# Side-chain requirements of a minibinder against a bacterial DUF4325 domain

The site on this bacterial DUF4325 domain-containing protein posed a problem of mixed chemistry. Loops rich in serine adjoined helices in which aromatic and aliphatic side chains lay among charged ones, so a binder had to cover nonpolar surface without stranding polar groups. All structures and binding effects were computed rather than measured, and may be mistaken.

Target sequence: MRSEQVNIMVFEVAGSSICVSSDDGQIVHDRIAAALREGKKVKLSFMNVESLTSAFLNAAIGQLYGEFSEEVIRGGLSVTEMAQDDMGLLKQVVVTAKEFFRDPSRFKKAHAEALEEKDAD

Starting binder, 92 residues: EREREARRKLRKLIRKLSKIQQKIAVAYYFEDDLKEVKLLLKEMERELKEYKDEIEDVDDEDIKSNFKKIKKEFNNTKQQFLFFPNYLKKLQ

A model of the two together, with the target as the first chain:
Amino acid sequence: MRSEQVNIMVFEVAGSSICVSSDDGQIVHDRIAAALREGKKVKLSFMNVESLTSAFLNAAIGQLYGEFSEEVIRGGLSVTEMAQDDMGLLKQVVVTAKEFFRDPSRFKKAHAEALEEKDAD
Amino acid sequence: EREREARRKLRKLIRKLSKIQQKIAVAYYFEDDLKEVKLLLKEMERELKEYKDEIEDVDDEDIKSNFKKIKKEFNNTKQQFLFFPNYLKKLQ
């Protein structure tokens, strides 16, 4: 029986208590995804993280919903030591990621509207 | 004192960046958020330029390093708004 758990410390990946980089979020994502593909469980710790952005969370966690079912993620990924305000942010990131992968064409509409460059005039 | 004020302003910039990113993520559901995002991006670009000038003489490695990270991620956020879903590009 292999119920191995991979432990990931976000602080160690970022090298800082400020986790704003989507590049660092991508590194976290790649480690989570590799473990989930092998059938392992992941414990993702936010110990010592003082600030983060939704872009970091979307890169690290939101992207998982494009490859894995919600059931796989719920059963395989555990988030720990996250501040309460950041838990709210993560919930919104997850909701948005699920909706994006359900209907990516809505994003194309918003993008076309954003290409009007004369927004202040 | 100057270092402490610079860190306080940096945290405000991080919160603003995260707010902009959240609005971009839901913008295709709510058109009013798109107009607000355009304004917030312009405001934050100006604020980043002002902050850069304010910290030019600050001899604090952490402040300057974190500013570079925030500026890079702000530029990525701007590109996501203009060129659509760079955050999720690897999944497509």
């Amino acid at each position: 029986m292999r119920s191995e758990q991979v432990n990931i410390m976000v602080f160690e990946v970022a090298g800082s208590s400020i986790c704003v980089s989507s590049d660092d979020g991508q590194i976290v994502h790649d480690r989570i995804a590799a473990a989930l593909r092998e059938g392992k469980k992941v414990k993702l710790s936010f110990m010592n993280v003082e600030s983060l952005t939704s872009a970091f969370l979307n890169a690290a966690i939101g992207q998982l919903y494009g490859e894995f079912s919600e059931e796989v993620i719920r059963g395989g990924l555990s988030v720990t030591e996250m501040a309460q305000d950041d838990m709210g942010l993560l919930k919104q990131v997850v909701v948005t990621a699920k909706e994006f992968f359900r209907d990516p064409s809505r994003f194309k509409k918003a993008h076309a509207e954003a290409l009007e460059e004369k927004d202040a005039d | 004192e100057r270092e402490r004020e610079a860190r306080r302003k940096l945290r405000k910039l991080i919160r603003k960046l995260s707010k902009i990113q959240q609005k971009i993520a839901v913008a295709y559901y709510f058109e009013d958020d798109l107009k607000e995002v355009k304004l917030l991006l312009k405001e934050m670009e100006r604020e980043l330029k002002e902050y850069k000038d304010e910290i030019e003489d600050v001899d604090d490695e952490d402040i300057k390093s974190n500013f570079k990270k925030i500026k890079k991620e702000f530029n990525n956020t701007k590109q996501q708004f203009l060129f659509f879903p760079n955050y999720l590009k690897k999944l497509q």

Each variant was built on and compared with the template, the best design up to that point. Residues belong to the binder unless assigned to the target.

## The end of helix 1 and the target's serine-rich loop

According to the prediction, Y29A made the binder better at holding the target. Tyrosine had rested against target E99 and R106. Alanine lay against target T96 and E99 and formed a backbone hydrogen bond to target R106, while F30 gained contact with target E99. The smaller residue probably let the helix sit closer. This variant became the template.

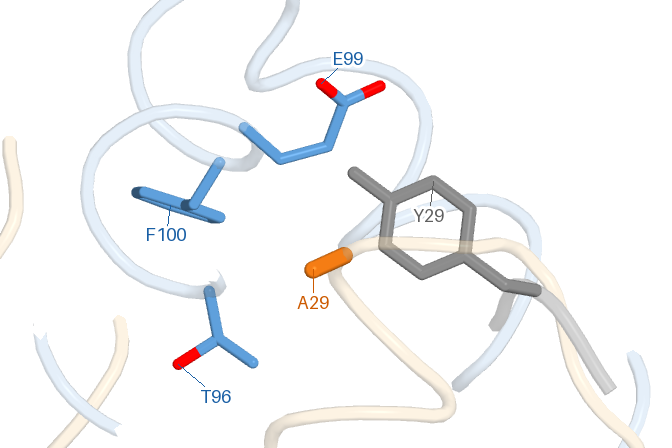
Y29A with target T96, E99 and F100, the old binder laid onto the new pose (old side chain gray, new orange, target residues blue). These views use one predicted model apiece and draw its polar contacts as dashes; the description keeps to bonds found in a majority of the models.

F30K was predicted to weaken binding. Phenylalanine had covered target V95 and E99, whereas the lysine variant could not be placed reliably. A positive charge near the glutamate was apparently no substitute for the ring.

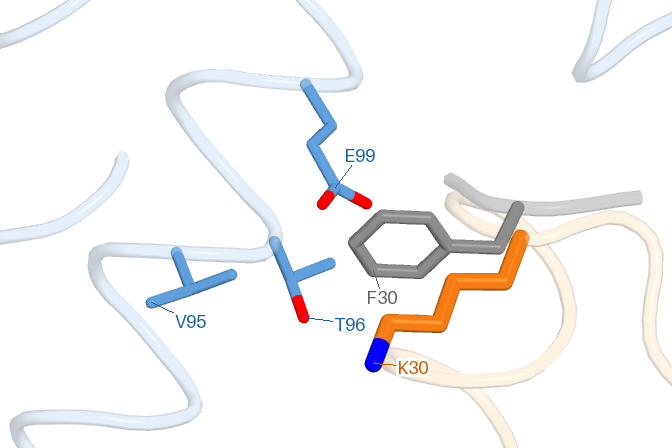
F30K with target V95, T96 and E99.

Set against the template, E73F was far inferior in predicted binding. The glutamate, on helix 3, had touched target V20, S21 and S22 and hydrogen-bonded to the last. The variant's position was uncertain, but a bulky ring unable to make such bonds plausibly suited this loop poorly.

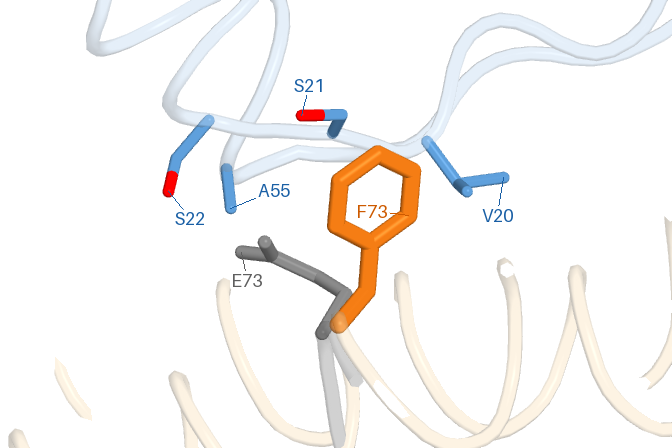
E73F laid onto the earlier design's pose, with target V20, S21, S22 and A55.

## Helix 1 and its flanking contacts

In the prediction, Q22F+Y28I made the binder much better at holding the target. Glutamine had touched target L89 and Q92; F22 kept the latter contact and added a backbone hydrogen bond to target S54. Tyrosine had met target F107 and H111, whereas I28 lay against target F100 and F107, and A29 also reached target F100. Better nonpolar packing may have outweighed the lost salt bridge between K72 and target D23. Both mutations were carried forward, their separate contributions unresolved.

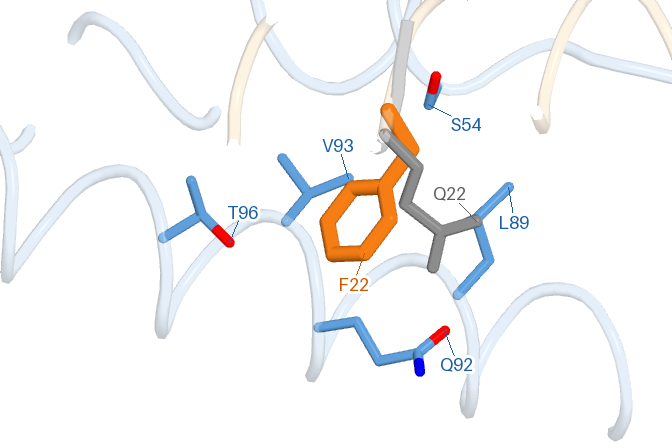
Q22F with target S54, L89, Q92, V93 and T96.

S18K+I28M was expected to make binding much weaker, and yielded no dependable pose. Serine had fitted against target T53 and hydrogen-bonded to the backbone of target S54, where lysine may have been too long. Methionine also replaced the branched side chain against the target's phenylalanines, so either mutation could have been responsible.

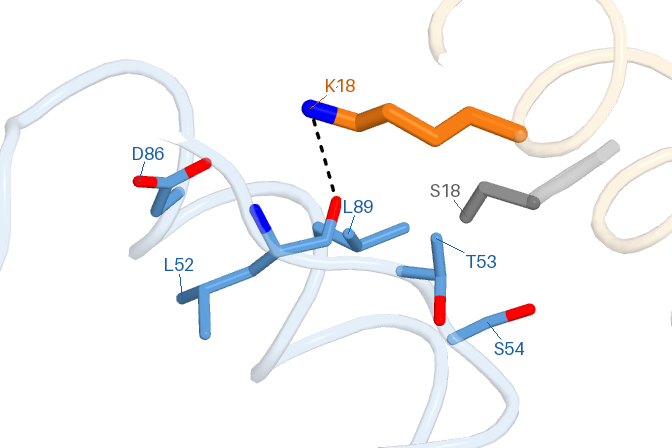
S18K with target L52, T53, S54, D86 and L89.

Q21N+F30Y+N66L proved far inferior to the template in modelled binding, with no well-defined complex. Q21 had hydrogen-bonded to target T53 and the backbone of target A55, bonds that a shorter amide might not reach. The simultaneous changes to F30, against target T96 and E99, and N66, against target I18, left the cause open.

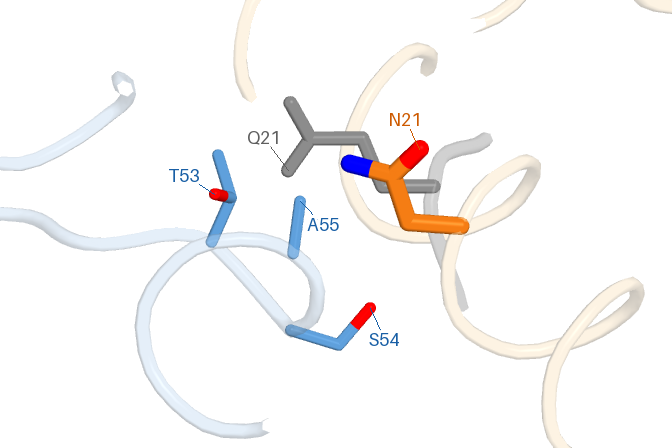
Q21N with target T53, S54 and A55.

By the prediction, F22N+F30H left the binder worse at holding the target. N22 only grazed target S54 and Q92, and H30 lost steady contact. The binder shifted, drawing I28 and A29 off target F100. Smaller, more polar residues seemingly anchored the helix less well than the phenylalanines.

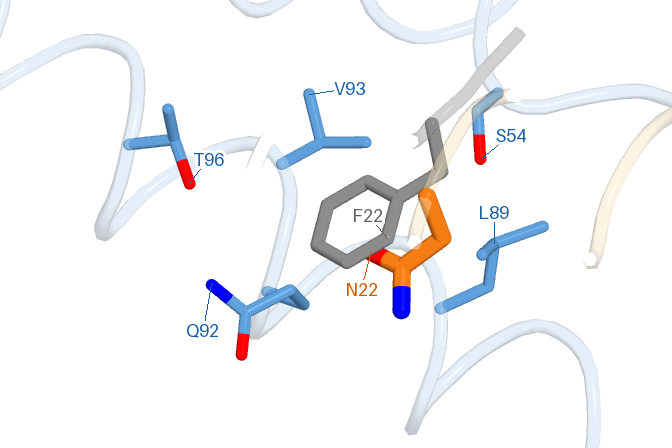
F22N with target S54, L89, Q92, V93 and T96.

## Contacts with the target's I18 and aromatic patch

On this prediction, I14F+F84D would have made binding far weaker. I14 had met target I18 and S51, and F84 had met target F107 and H111. No credible arrangement emerged; crowding at position 14, charge against an aromatic surface at 84, or both might have explained the loss.

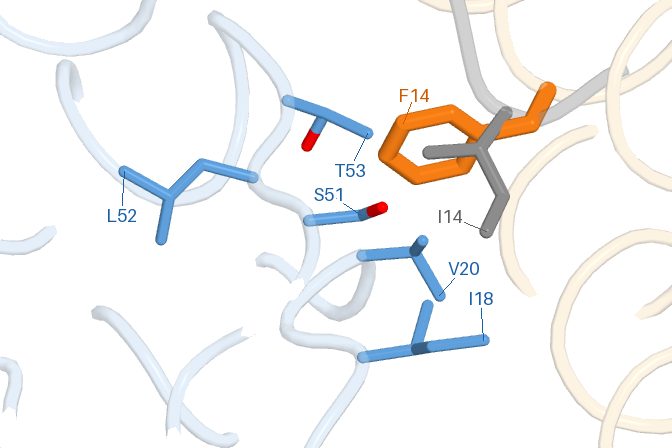
I14F with target I18, V20, S51, L52 and T53.

The predicted binding of N66D was indistinguishable from the template's. Aspartate, similar in shape to asparagine, still touched target I18. K69 lost a hydrogen bond to target S16, while the backbone of F81 gained one to target H111. The mutation was not retained.

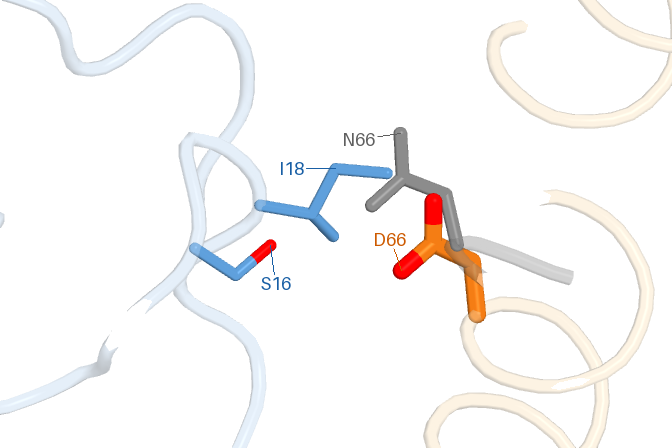
N66D with target S16 and I18.

A29M was computed to make the binder much worse at holding the target. Alanine had nestled against target E99 and F100, with a backbone hydrogen bond to target R106. Methionine instead touched target T96, E99 and F107, the binder moved, and I28 left target F100. The longer side chain probably pushed the helix out of place.

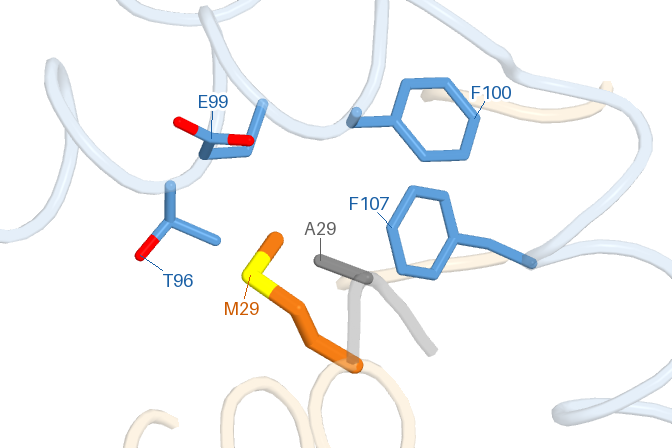
A29M with target T96, E99, F100 and F107.

A29N was predicted to weaken binding greatly, and left the binder's placement unresolved. Together with the tyrosine and methionine results, this suggested that the space beside target E99 and F100 suited little more than a methyl group.

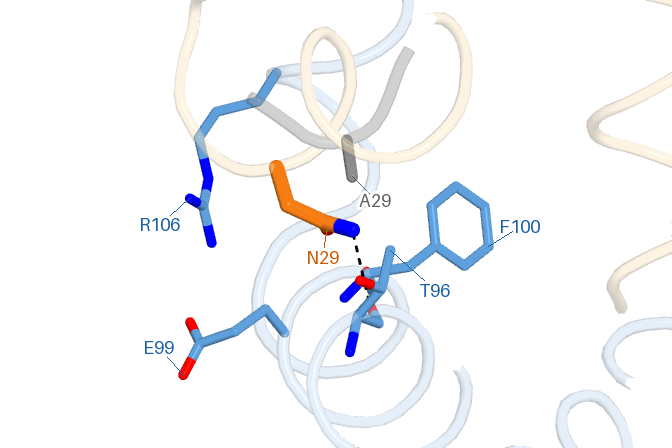
A29N with target T96, E99, F100 and R106.

Compared with the template, I14E+I28M was far inferior in computed binding and gave no trustworthy pose. Glutamate put a charge where isoleucine had met target I18, and flexible methionine may have fitted target F100 and F107 less well. I28M was never tested alone, so its share remained unknown.

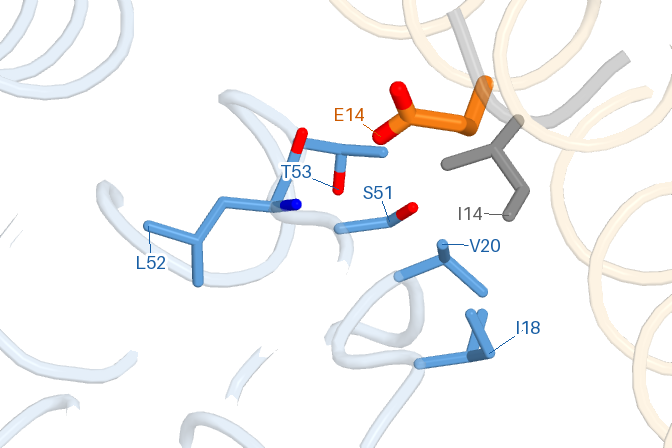
I14E with target I18, V20, S51, L52 and T53.

## The surface around the target's T96 and the neighboring loops

According to the prediction, F30Y+I70V+P85V improved the binder's hold on the target. Y30 kept the contact with target E99 but not target T96, V70 largely withdrew from target V20, and position 85 still had no steady partner. Elsewhere, I14 reached target V20 and E31 formed a salt bridge with target R106, so the benefit may have been indirect. All three mutations entered the template, showing that tyrosine could be accommodated at position 30.

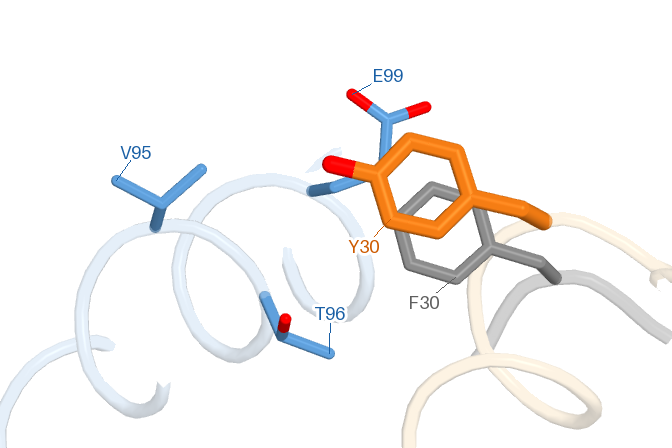
F30Y with target V95, T96 and E99.

A25G+V26L was expected to weaken binding sharply. Both original residues had only brushed target T96; leucine did no more, and glycine lost steady contact. F22 left target V93, while I28 and A29 left target F100. Glycine's low helix propensity or leucine's added bulk may have disturbed this stretch.

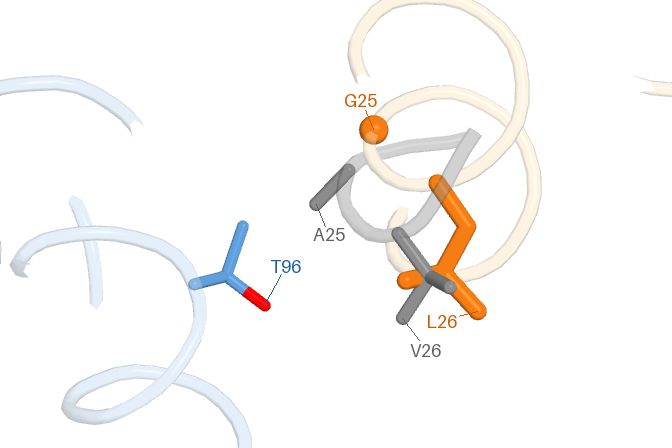
V26L and A25G with target T96.

Against the template, A25L+E73S was superior in predicted binding. Where alanine had scarcely reached the target, L25 packed against target S54 and N58. S73 kept glutamate's contacts with target V20 and S21 and added a hydrogen bond to the backbone of the former. Leucine plausibly filled a gap and a small hydroxyl suited the loop, although neither was tested alone. Both were carried forward.

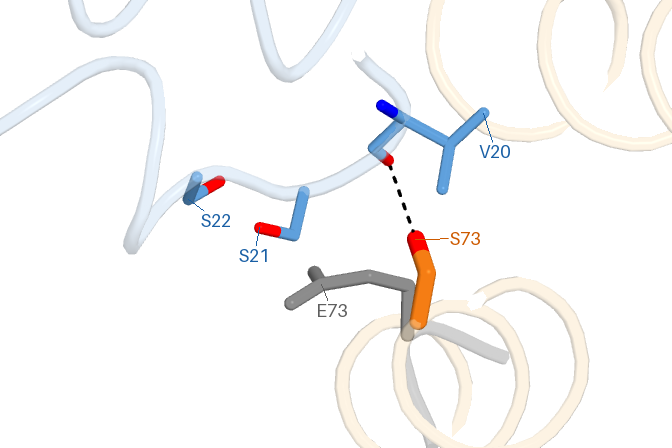
E73S with target V20, S21 and S22.

## Helix 1 and the loop that follows it

In the prediction, V26E+Y30D made the binder far worse at holding the target. E26 had no steady contact, and D30 gave up tyrosine's packing on target E99, merely grazing target E113. The binder shifted, and A29 left target F100. Loss of the ring and repulsion from the acidic surface were both plausible causes.

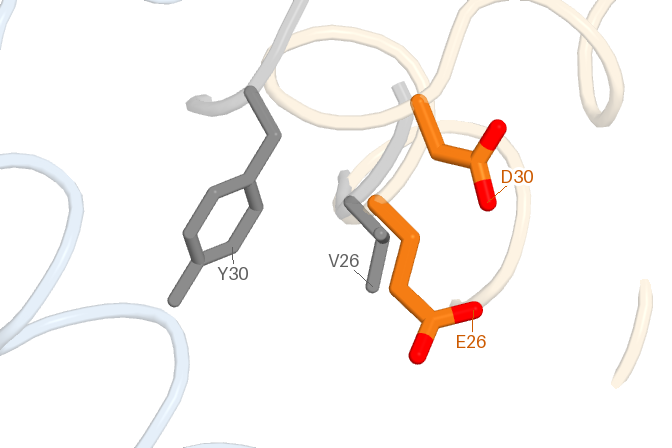
Y30D and V26E, with the old binder laid onto the new pose and no target residue near enough to draw.

E31S was predicted to make binding weaker. Serine lost the salt bridge to target R106 and found no steady partner, and K69 also left target I18. This single mutation suggested that the charge pair was useful.

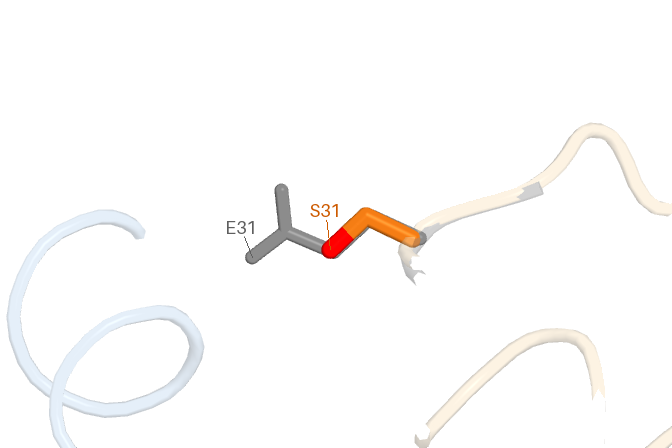
E31S, with the old binder laid onto the new pose and no target residue near enough to draw.

F22E+F83Y was far inferior to the template in modelled binding. Phenylalanine had packed against target S54, Q92 and V93, whereas E22 made only glancing contacts. Y83 made fuller contact with target A114, and K72 regained its salt bridge to target D23, but these gains did not compensate. Losing the ring at position 22 was the likelier cause, though it was not isolated.

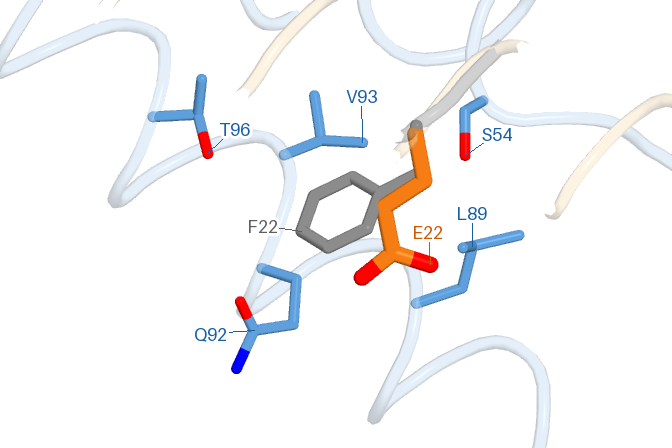
F22E with target S54, L89, Q92, V93 and T96.

## The interface as a whole

The best design combined Q22F+A25L+Y28I+Y29A+F30Y+I70V+E73S+P85V. It had a confidently modelled interface and was predicted to bind far better than the starting binder.

Final sequence: EREREARRKLRKLIRKLSKIQFKILVAIAYEDDLKEVKLLLKEMERELKEYKDEIEDVDDEDIKSNFKKVKKSFNNTKQQFLFFVNYLKKLQ

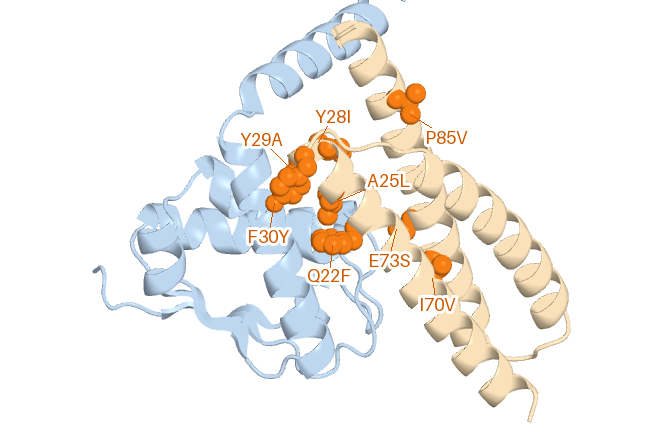
The final complex, with the target pale blue, the binder pale orange and side chains that differ from the start as orange spheres.

The predictions favored a largely nonpolar face on helix 1: I14 against target I18 and V20, F22 against target Q92 and V93, L25 against target S54 and N58, I28 and a small A29 against target F100, and an aromatic residue at 30 over target E99. On helix 3, F84 and Y87 covered target F107. The favored polar residues were S18 and Q21 hydrogen-bonding along target T53 to A55, S73 at the backbone of target V20, and an acidic residue at 31 paired with target R106.

The clearest things to avoid, each tested singly, were larger residues at 29, lysine at 30, phenylalanine at 73 and loss of the charge at 31. Combined mutations argued less directly against acidic residues at 14, 22, 26, 30 and 84, lysine at 18, glycine at 25 and methionine at 28.